Designing an antibody Fv against a Hypnea glutaredoxin

The target is a putative ycf64-like monothiol glutaredoxin from the red alga Hypnea. The site spans helices, strands and loops, and mixes hydrophobic side chains with charged groups and exposed backbone.

Target sequence: MQKNFNTTIETLIKQYPIVLFIKGDKYSQKCNFSKQAVDILNKFNIEYHTINVLNNKKLKDQLKIHSQWPTIPQLYINQEFIGGTDIIINLYKTLKLHEILEVHVNS

Starting heavy and light variable domains: VH: QVQLQQSGPELVKPGASVKISCKASGYFFIVSNMNWVKQRPGQGLEWIGRIVPLDDKTNYSEKFKGKATLTADKSSSTAYMHLSSLTSVDSAVYFCARGLNYSNPSGSLVYWGQGTSVTVSS VL: DILLTQSPAILSVSPGERVSLSCRASQSIDDYLHWYQQRTNGSPRPLIKYASYLESGIPSRFSGSGSGTDFTLNINSVESEDIADYFCQQGYSDPLTFGAGTKLELK

The two are predicted to dock like this:
Amino acid sequence: MQKNFNTTIETLIKQYPIVLFIKGDKYSQKCNFSKQAVDILNKFNIEYHTINVLNNKKLKDQLKIHSQWPTIPQLYINQEFIGGTDIIINLYKTLKLHEILEVHVNS
Amino acid sequence: QVQLQQSGPELVKPGASVKISCKASGYFFIVSNMNWVKQRPGQGLEWIGRIVPLDDKTNYSEKFKGKATLTADKSSSTAYMHLSSLTSVDSAVYFCARGLNYSNPSGSLVYWGQGTSVTVSS
Amino acid sequence: DILLTQSPAILSVSPGERVSLSCRASQSIDDYLHWYQQRTNGSPRPLIKYASYLESGIPSRFSGSGSGTDFTLNINSVESEDIADYFCQQGYSDPLTFGAGTKLELK
């Protein structure tokens, strides 16, 4: 199988308008940071996709390079890296995540 | 296709003010940061400051505090820079430049506008 | 403020020569060093980010290396279209700063 250099992170963030890379899945997170991020997104009643990075070291390494962000989780909206858990929490508390998601829906 | 389209050249007298626009298209404007850079003839590039349109947070180089004011209009995807109390040292080309992504700390400037020439003459 | 010192200020070369442009930082900036090309009357063109990562659409004759304080931009075989000013820029801390540039010219 030939690897397509462009099928990695760029393909996934184009395929899923809202995607959260986490440790675990949408219903069973394997770390507290991933759980906090999922809990926040679930408050919005929106459709989003999760991608589990456990057992996929290549994917985790590619995310780090792509976003220049060293940790999981990582949230992407409209192909733009938004942040990890601390950023997501702050955006939620300041109602800025609400604004981002509203612009996304109306676009 | 990312585009940054700046407003046209300005010829003004000392003491006047100008407002330069930078219209963005082809990316998620609200979550990116927008930087402004000054270039005088025979001198290098100087970073003026940055604005994040999502929350209007700004950060200015100390040299430009009081000179430049950065704003953004999310509905039109347009960033603005207001320059006040112009003197001859403000004659330069001014660029807007998009950062890599919202949270990236690297300060990489990955797309640049065409530049806006400001000439201050008596 | 982090000072970036570029050398040489002017570099005259013949087509086909290999050239190296130096950028030195006044303190460690890890790999947060970016390179730009600017032709006469043009906008800066991103060449290299994070010291060594080639921007999309940039010819492979360009490469970058270094970390910490000492950085190099290489052009393996200079072409006439490479005649321009070259600037380094650090993204390690605000205020963002640029080197004074190296003017590349043909003999």
């Amino acid at each position: 199988m030939q690897k397509n250099f462009n099928t990695t992170i760029e393909t996934l963030i184009k395929q899923y308008p809202i995607v959260l890379f986490i440790k675990g899945d949408k219903y069973s997170q394997k770390c507290n940071f991933s759980k906090q991020a999922v809990d926040i997104l679930n408050k919005f009643n929106i459709e989003y996709h999760t991608i589990n990075v456990l057992n996929n070291k290549k994917l985790k390494d590619q995310l780090k390079i792509h976003s220049q962000w060293p940790t999981i989780p990582q949230l992407y909206i409209n192909q733009e890296f938004i942040g990890g858990t601390d950023i997501i929490i702050n955006l939620y508390k300041t109602l800025k995540l609400h604004e981002i998601l509203e612009v996304h829906v109306n676009s | 296709q990312v585009q940054l389209q700046q407003s046209g050249p300005e010829l003004v007298k000392p003491g006047a003010s100008v407002k330069i626009s930078c219209k963005a298209s082809g990316y998620f404007f609200i979550v990116s940061n927008m930087n402004w850079v000054k270039q005088r003839p025979g001198q290098g590039l100087e970073w003026i400051g940055r604005i994040v349109p999502l929350d209007d947070k700004t950060n200015y180089s100390e040299k430009f505090k009081g000179k430049a004011t950065l704003t953004a209009d999310k509905s039109s995807s347009t960033a603005y820079m207001h320059l006040s109390s112009l003197t001859s040292v403000d004659s330069a080309v001014y660029f807007c430049a998009r950062g890599l992504n919202y949270s990236n700390p690297s300060g990489s400037l990955v797309y640049w506008g065409q530049g806006t020439s400001v000439t201050v003459s008596s | 403020d982090i000072l970036l010192t570029q050398s040489p200020a002017i570099l005259s070369v013949s087509p086909g020569e290999r050239v190296s442009l130096s950028c030195r930082a006044s303190q460690s900036i890890d790999d947060y060093l970016h390179w730009y090309q600017q032709r006469t009357n043009g906008s800066p063109r991103p060449l290299i980010k994070y010291a060594s990562y080639l921007e999309s659409g940039i010819p492979s004759r360009f490469s970058g290396s270094g970390s910490g304080t000492d950085f190099t931009l290489n052009i393996n075989s200079v072409e006439s279209e490479d005649i321009a000013d070259y600037f380094c820029q650090q993204g390690y801390s605000d205020p963002l700063t640029f080197g004074a540039g190296t003017k590349l010219e043909l003999k």

Every structure and binding effect here is a computed estimate, plausible but unmeasured. Binder residues are marked heavy or light and numbered sequentially along each chain.

At the start, heavy CDR-H1 lies against target E80, I100 and V103, while CDR-H3 meets target S67 to W69, F81 and I82. Each trial mutates the parent, the best design so far, which stays the same unless a mutation is kept.

1. What does light Y53->R do in CDR-L2? Predicted affinity is about the same. The tyrosine has no steady contact, whereas arginine rests against target I65 and hydrogen-bonds to its backbone. Heavy N104 meanwhile loses its bond to the backbone of target S67, so gain and loss may cancel.

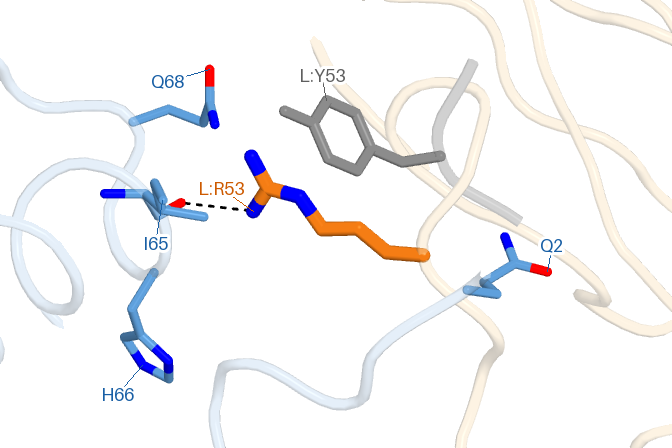
Light Y53->R, with the old side chain gray, the new one orange, and target Q2, I65, H66 and Q68 blue. Throughout, dashed lines are the polar contacts of just the one model drawn; a bond that most other predictions lack is treated as absent in the text.

2. How does heavy S106->K fare in CDR-H3? It is predicted to weaken binding greatly. The serine makes no steady target contact, and the variant cannot be placed reliably, so contacts do not explain the result. The loop may not accommodate a long, charged side chain here.

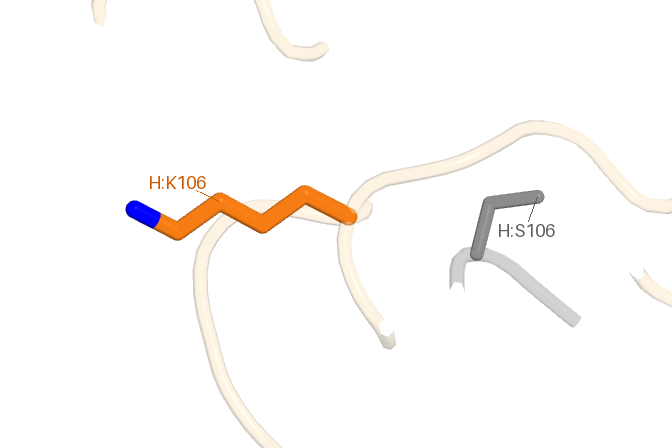
Heavy S106->K, with no target residue near enough to draw.

3. What follows from heavy S32->T in CDR-H1? The modelled interaction gets stronger, and the mutation is kept. Serine only grazes target E80, while threonine sits against it, although heavy F28 loses its own contact there. The added methyl group probably fills a small gap while preserving the hydroxyl.

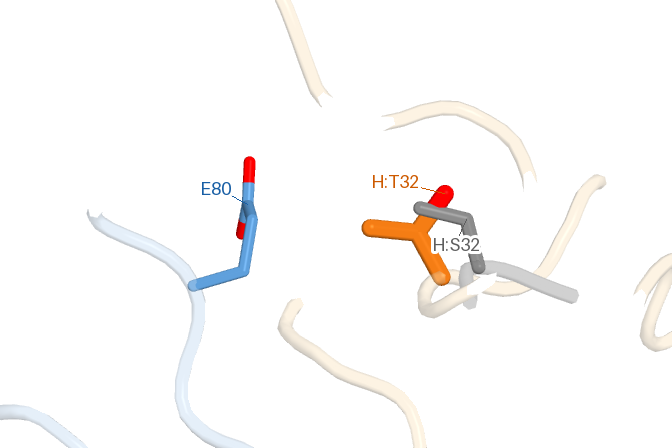
Heavy S32->T beside target E80.

4. Does heavy V52->I in CDR-H2 matter? Predicted binding is essentially unchanged. Neither side chain steadily touches the target, so the extra carbon presumably has nothing to engage.

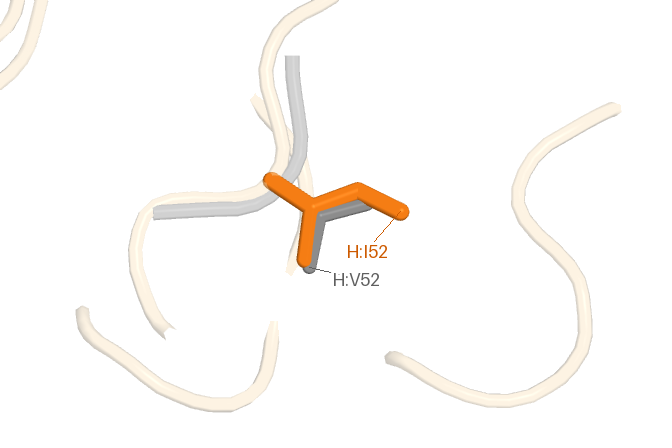
Heavy V52->I, with no target residue within drawing range.

5. What about light Y32->K in CDR-L1? It is expected to help, and it joins the parent. Both residues merely brush target Q68, so the contacts leave the benefit of trading a ring for a flexible, positive side chain unexplained.

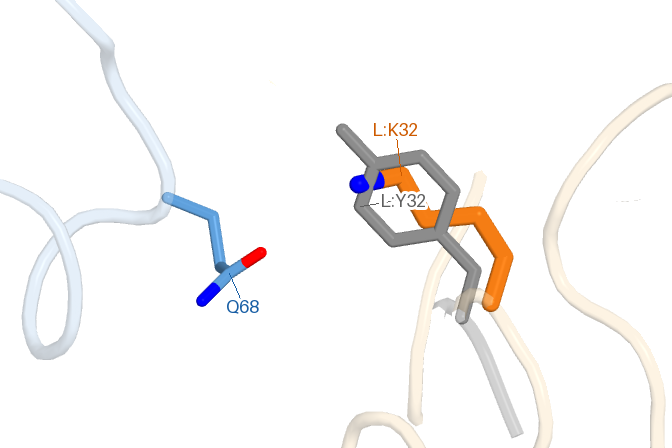
Light Y32->K near target Q68.

6. What happens with heavy V31->G in CDR-H1? Predicted affinity is lower. Valine nestles against target E80, I82 and I100, whereas glycine hardly reaches these or target F81. Removing the branched side chain probably leaves a largely hydrophobic patch poorly covered.

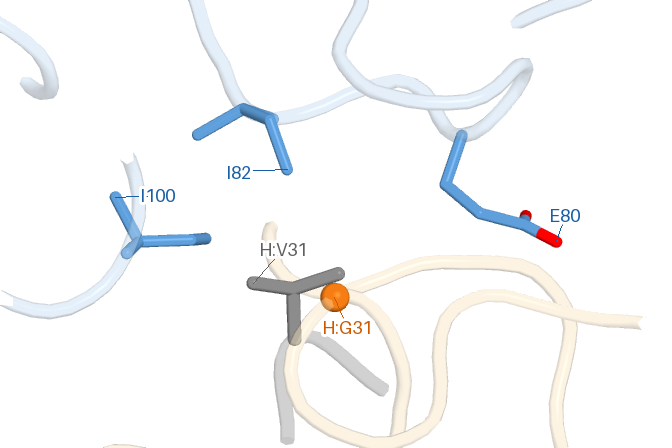
Heavy V31->G with target E80, I82 and I100.

7. What is the effect of heavy Y102->G in CDR-H3? The modelled interaction gets much weaker. The tyrosine lies against target I87 and L91, and with glycine no dependable binding arrangement emerges. Losing the ring's cover over these helix residues is a likely cause, and glycine may also loosen the loop.

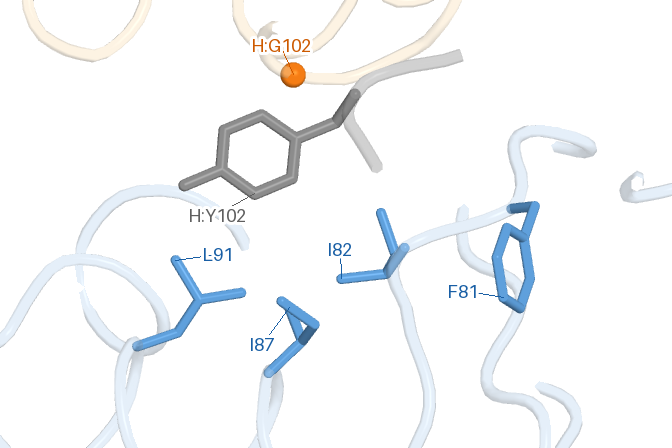
Heavy Y102->G overlaid on the parent's pose, with target F81, I82, I87 and L91.

8. How does heavy L100->Y in CDR-H3 turn out? It is predicted to improve binding and is carried forward. Tyrosine retains leucine's contact with target Q68 and adds a hydrogen bond to the backbone of target H66, which leucine's side chain cannot make. Elsewhere, heavy I30 trades target I100 for E99, light L54 forms a backbone-to-backbone hydrogen bond with target K3, and light S63 meets target Q2. The gain may reflect both the tyrosine's bond and this wider adjustment.

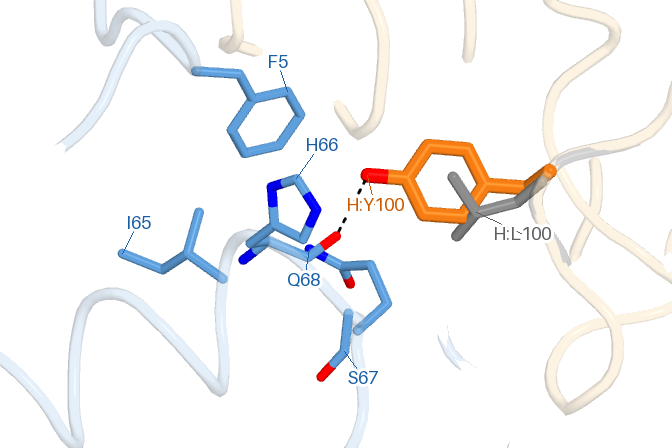
Heavy L100->Y with target F5 and I65 through Q68.

9. And heavy Y100->P at the same position? This is expected to hurt. Proline gives up the bond to target H66 and the contact with Q68, and only skims target E80. Light K32 gains a hydrogen bond to target Q68 and heavy I30 returns from target E99 to I100, but these apparently cannot make up for the tyrosine's reach.

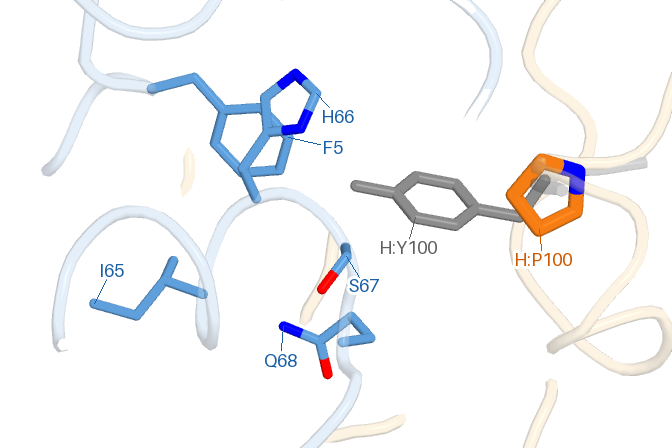
Heavy Y100->P with target F5 and I65 through Q68.

10. What does heavy R98->D do in CDR-H3? Predicted affinity is far lower. Arginine forms a salt bridge with target E80, while the aspartate variant has no trustworthy placement. A short, negative side chain would forfeit that bridge and could repel the glutamate.

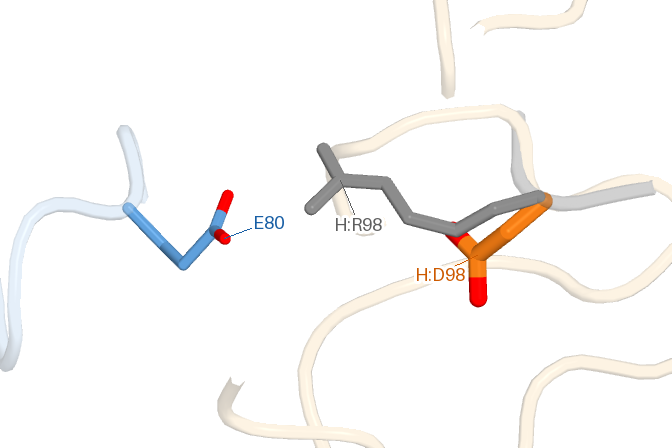
Heavy R98->D overlaid on the parent's pose, with target E80.

11. What comes of heavy F28->H in CDR-H1? It is predicted to impair binding severely. Phenylalanine sits among target I77, N78, E80, I100, V103 and H104, and with histidine the complex becomes uncertain. The smaller, more polar ring probably suits the hydrophobic part of this patch poorly.

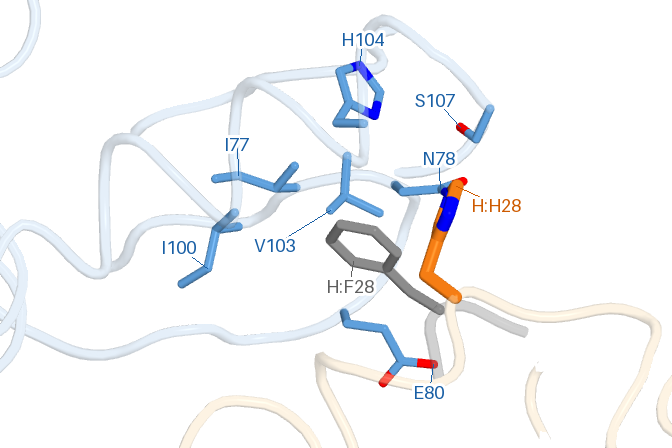
Heavy F28->H overlaid on the parent's pose, with target I77, N78, E80, I100, V103 and H104.

12. Does light Y53->L in CDR-L2 make a difference? The modelled interaction holds roughly level. In this parent the tyrosine contacts target K3, F5 and I65, while leucine only grazes I65 and Q68. Light K49, L54 and S63 lose links to target F5, K3 and Q2 respectively, and heavy N104 gains contact with target Q68. Either that compensates or the lost contacts contribute little.

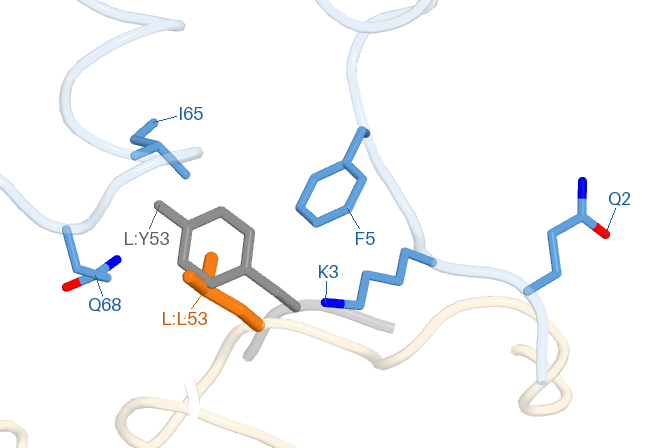
Light Y53->L with target Q2, K3, F5, I65 and Q68.

13. How does heavy S103->I fare in CDR-H3? It is expected to hurt badly. Isoleucine still touches target W69 and F81 and also presses against I82 and I87, but serine's hydrogen bond to the I82 backbone disappears. Heavy Y102 leaves target I87 and L91 to contact I82 and bond to its backbone. The added bulk seems to rearrange a loop that a small hydroxyl side chain fits well.

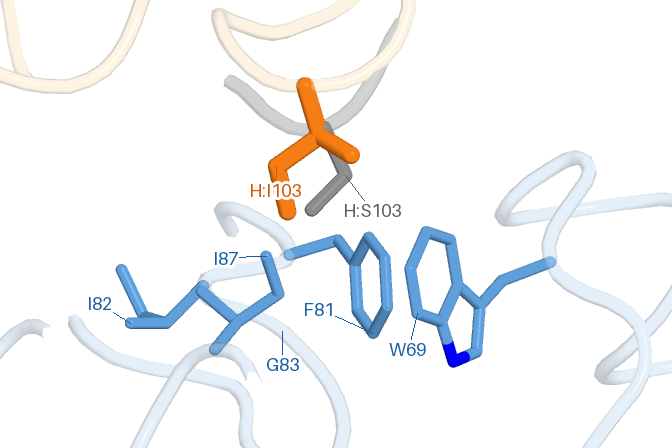
Heavy S103->I with target W69, F81, I82, G83 and I87.

14. What about light K49->M in the framework? The modelled interaction gets weaker. Both side chains lean on target F5, so the contacts offer no explanation, though the lost positive charge may matter.

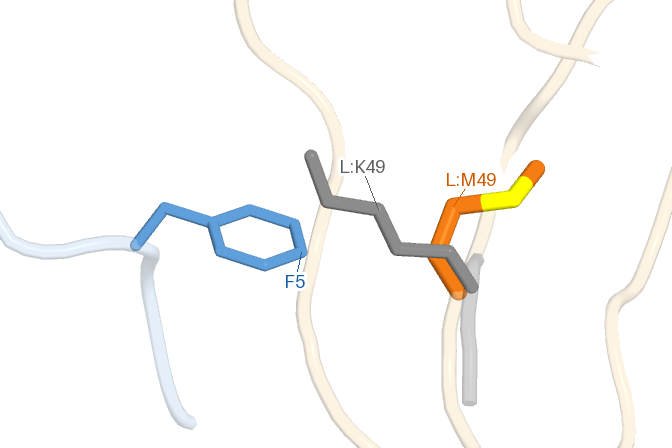
Light K49->M beside target F5.

15. What follows from heavy I30->W in CDR-H1? Predicted affinity drops sharply. Isoleucine fits against target E99 and V103, whereas the tryptophan variant finds no reliable position on the target. The large ring may be too bulky beside this helix.

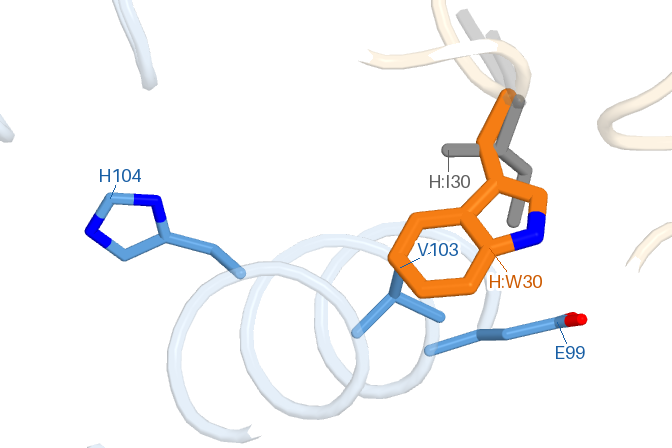
Heavy I30->W overlaid on the parent's pose, with target E99, V103 and H104.

16. What is the effect of heavy N101->T in CDR-H3? It is predicted to weaken binding. Asparagine bonds to the backbone of target S67 and touches F81, while threonine bonds to the F81 backbone and touches E80 and F81. Heavy Y100 also loses target Q68, and heavy S103 loses target W69. Asparagine's longer amide side chain may hold CDR-H3 against that target loop.

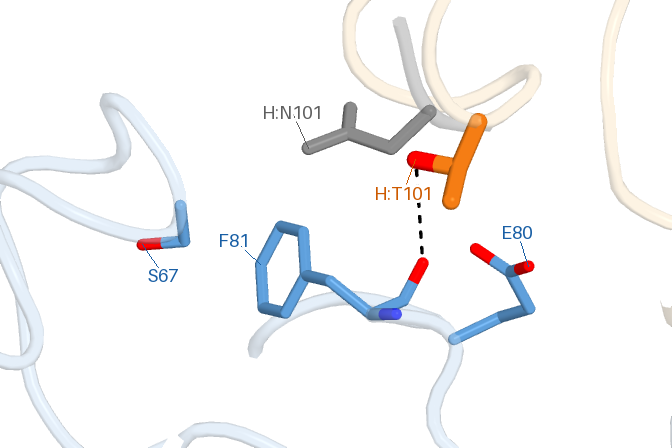
Heavy N101->T with target S67, E80 and F81.

17. What happens with light L54->Y in CDR-L2? No real change in binding is predicted. Tyrosine keeps the contact with target Q2 and the backbone bond to K3, and spreads onto K3 and N4, while light S63 loses target Q2. The wider coverage seems to bring no net benefit.

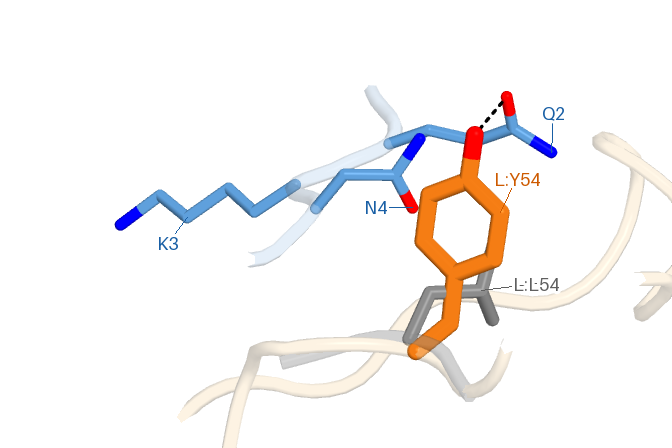
Light L54->Y with target Q2, K3 and N4.

18. How does light L54->I compare? Predicted affinity stays about where it was. Isoleucine only brushes target Q2, K3 and N4, the backbone bond to K3 is gone, and light S63 loses target Q2. Together with the tyrosine result, this suggests that the position contributes little.

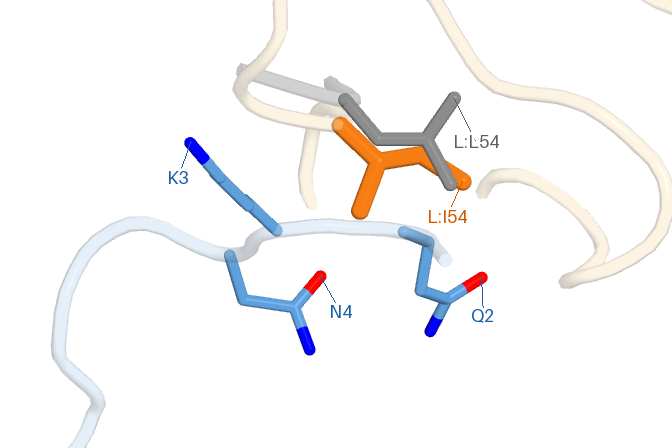
Light L54->I with target Q2, K3 and N4.

The best design overall carries heavy S32->T / heavy L100->Y / light Y32->K, and its predicted affinity is far higher than that of the start, with a confidently modelled interface.

Final sequences: VH: QVQLQQSGPELVKPGASVKISCKASGYFFIVTNMNWVKQRPGQGLEWIGRIVPLDDKTNYSEKFKGKATLTADKSSSTAYMHLSSLTSVDSAVYFCARGYNYSNPSGSLVYWGQGTSVTVSS VL: DILLTQSPAILSVSPGERVSLSCRASQSIDDKLHWYQQRTNGSPRPLIKYASYLESGIPSRFSGSGSGTDFTLNINSVESEDIADYFCQQGYSDPLTFGAGTKLELK

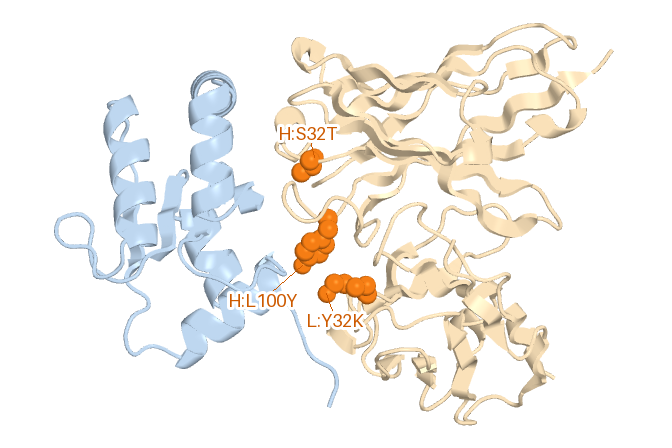
The whole final complex, with the target pale blue, the binder pale orange and the side chains that differ from the start as orange spheres.

The predictions favor an interface carried mainly by the heavy chain. In CDR-H1, they prefer a nonpolar ring at heavy F28 and moderate, branched side chains at heavy I30, V31 and T32, covering the patch around target E80, I100 and V103. In CDR-H3, they favor positive heavy R98 opposite target E80 and aromatic heavy Y102 over target I87 and L91. Heavy Y100, N101 and S103 supply polar groups with suitable reach for the backbone of target H66, S67 and I82 respectively.

On the light chain, the predictions prefer lysine at positions 32 and 49 for unclear reasons, while light 53 and 54, like heavy 52, tolerate the replacements tried. They argue against glycine at heavy 31 or 102, proline at heavy 100, threonine at heavy 101, histidine at heavy 28, a negative charge at heavy 98, added bulk at heavy 30 or 103, and lysine at heavy 106.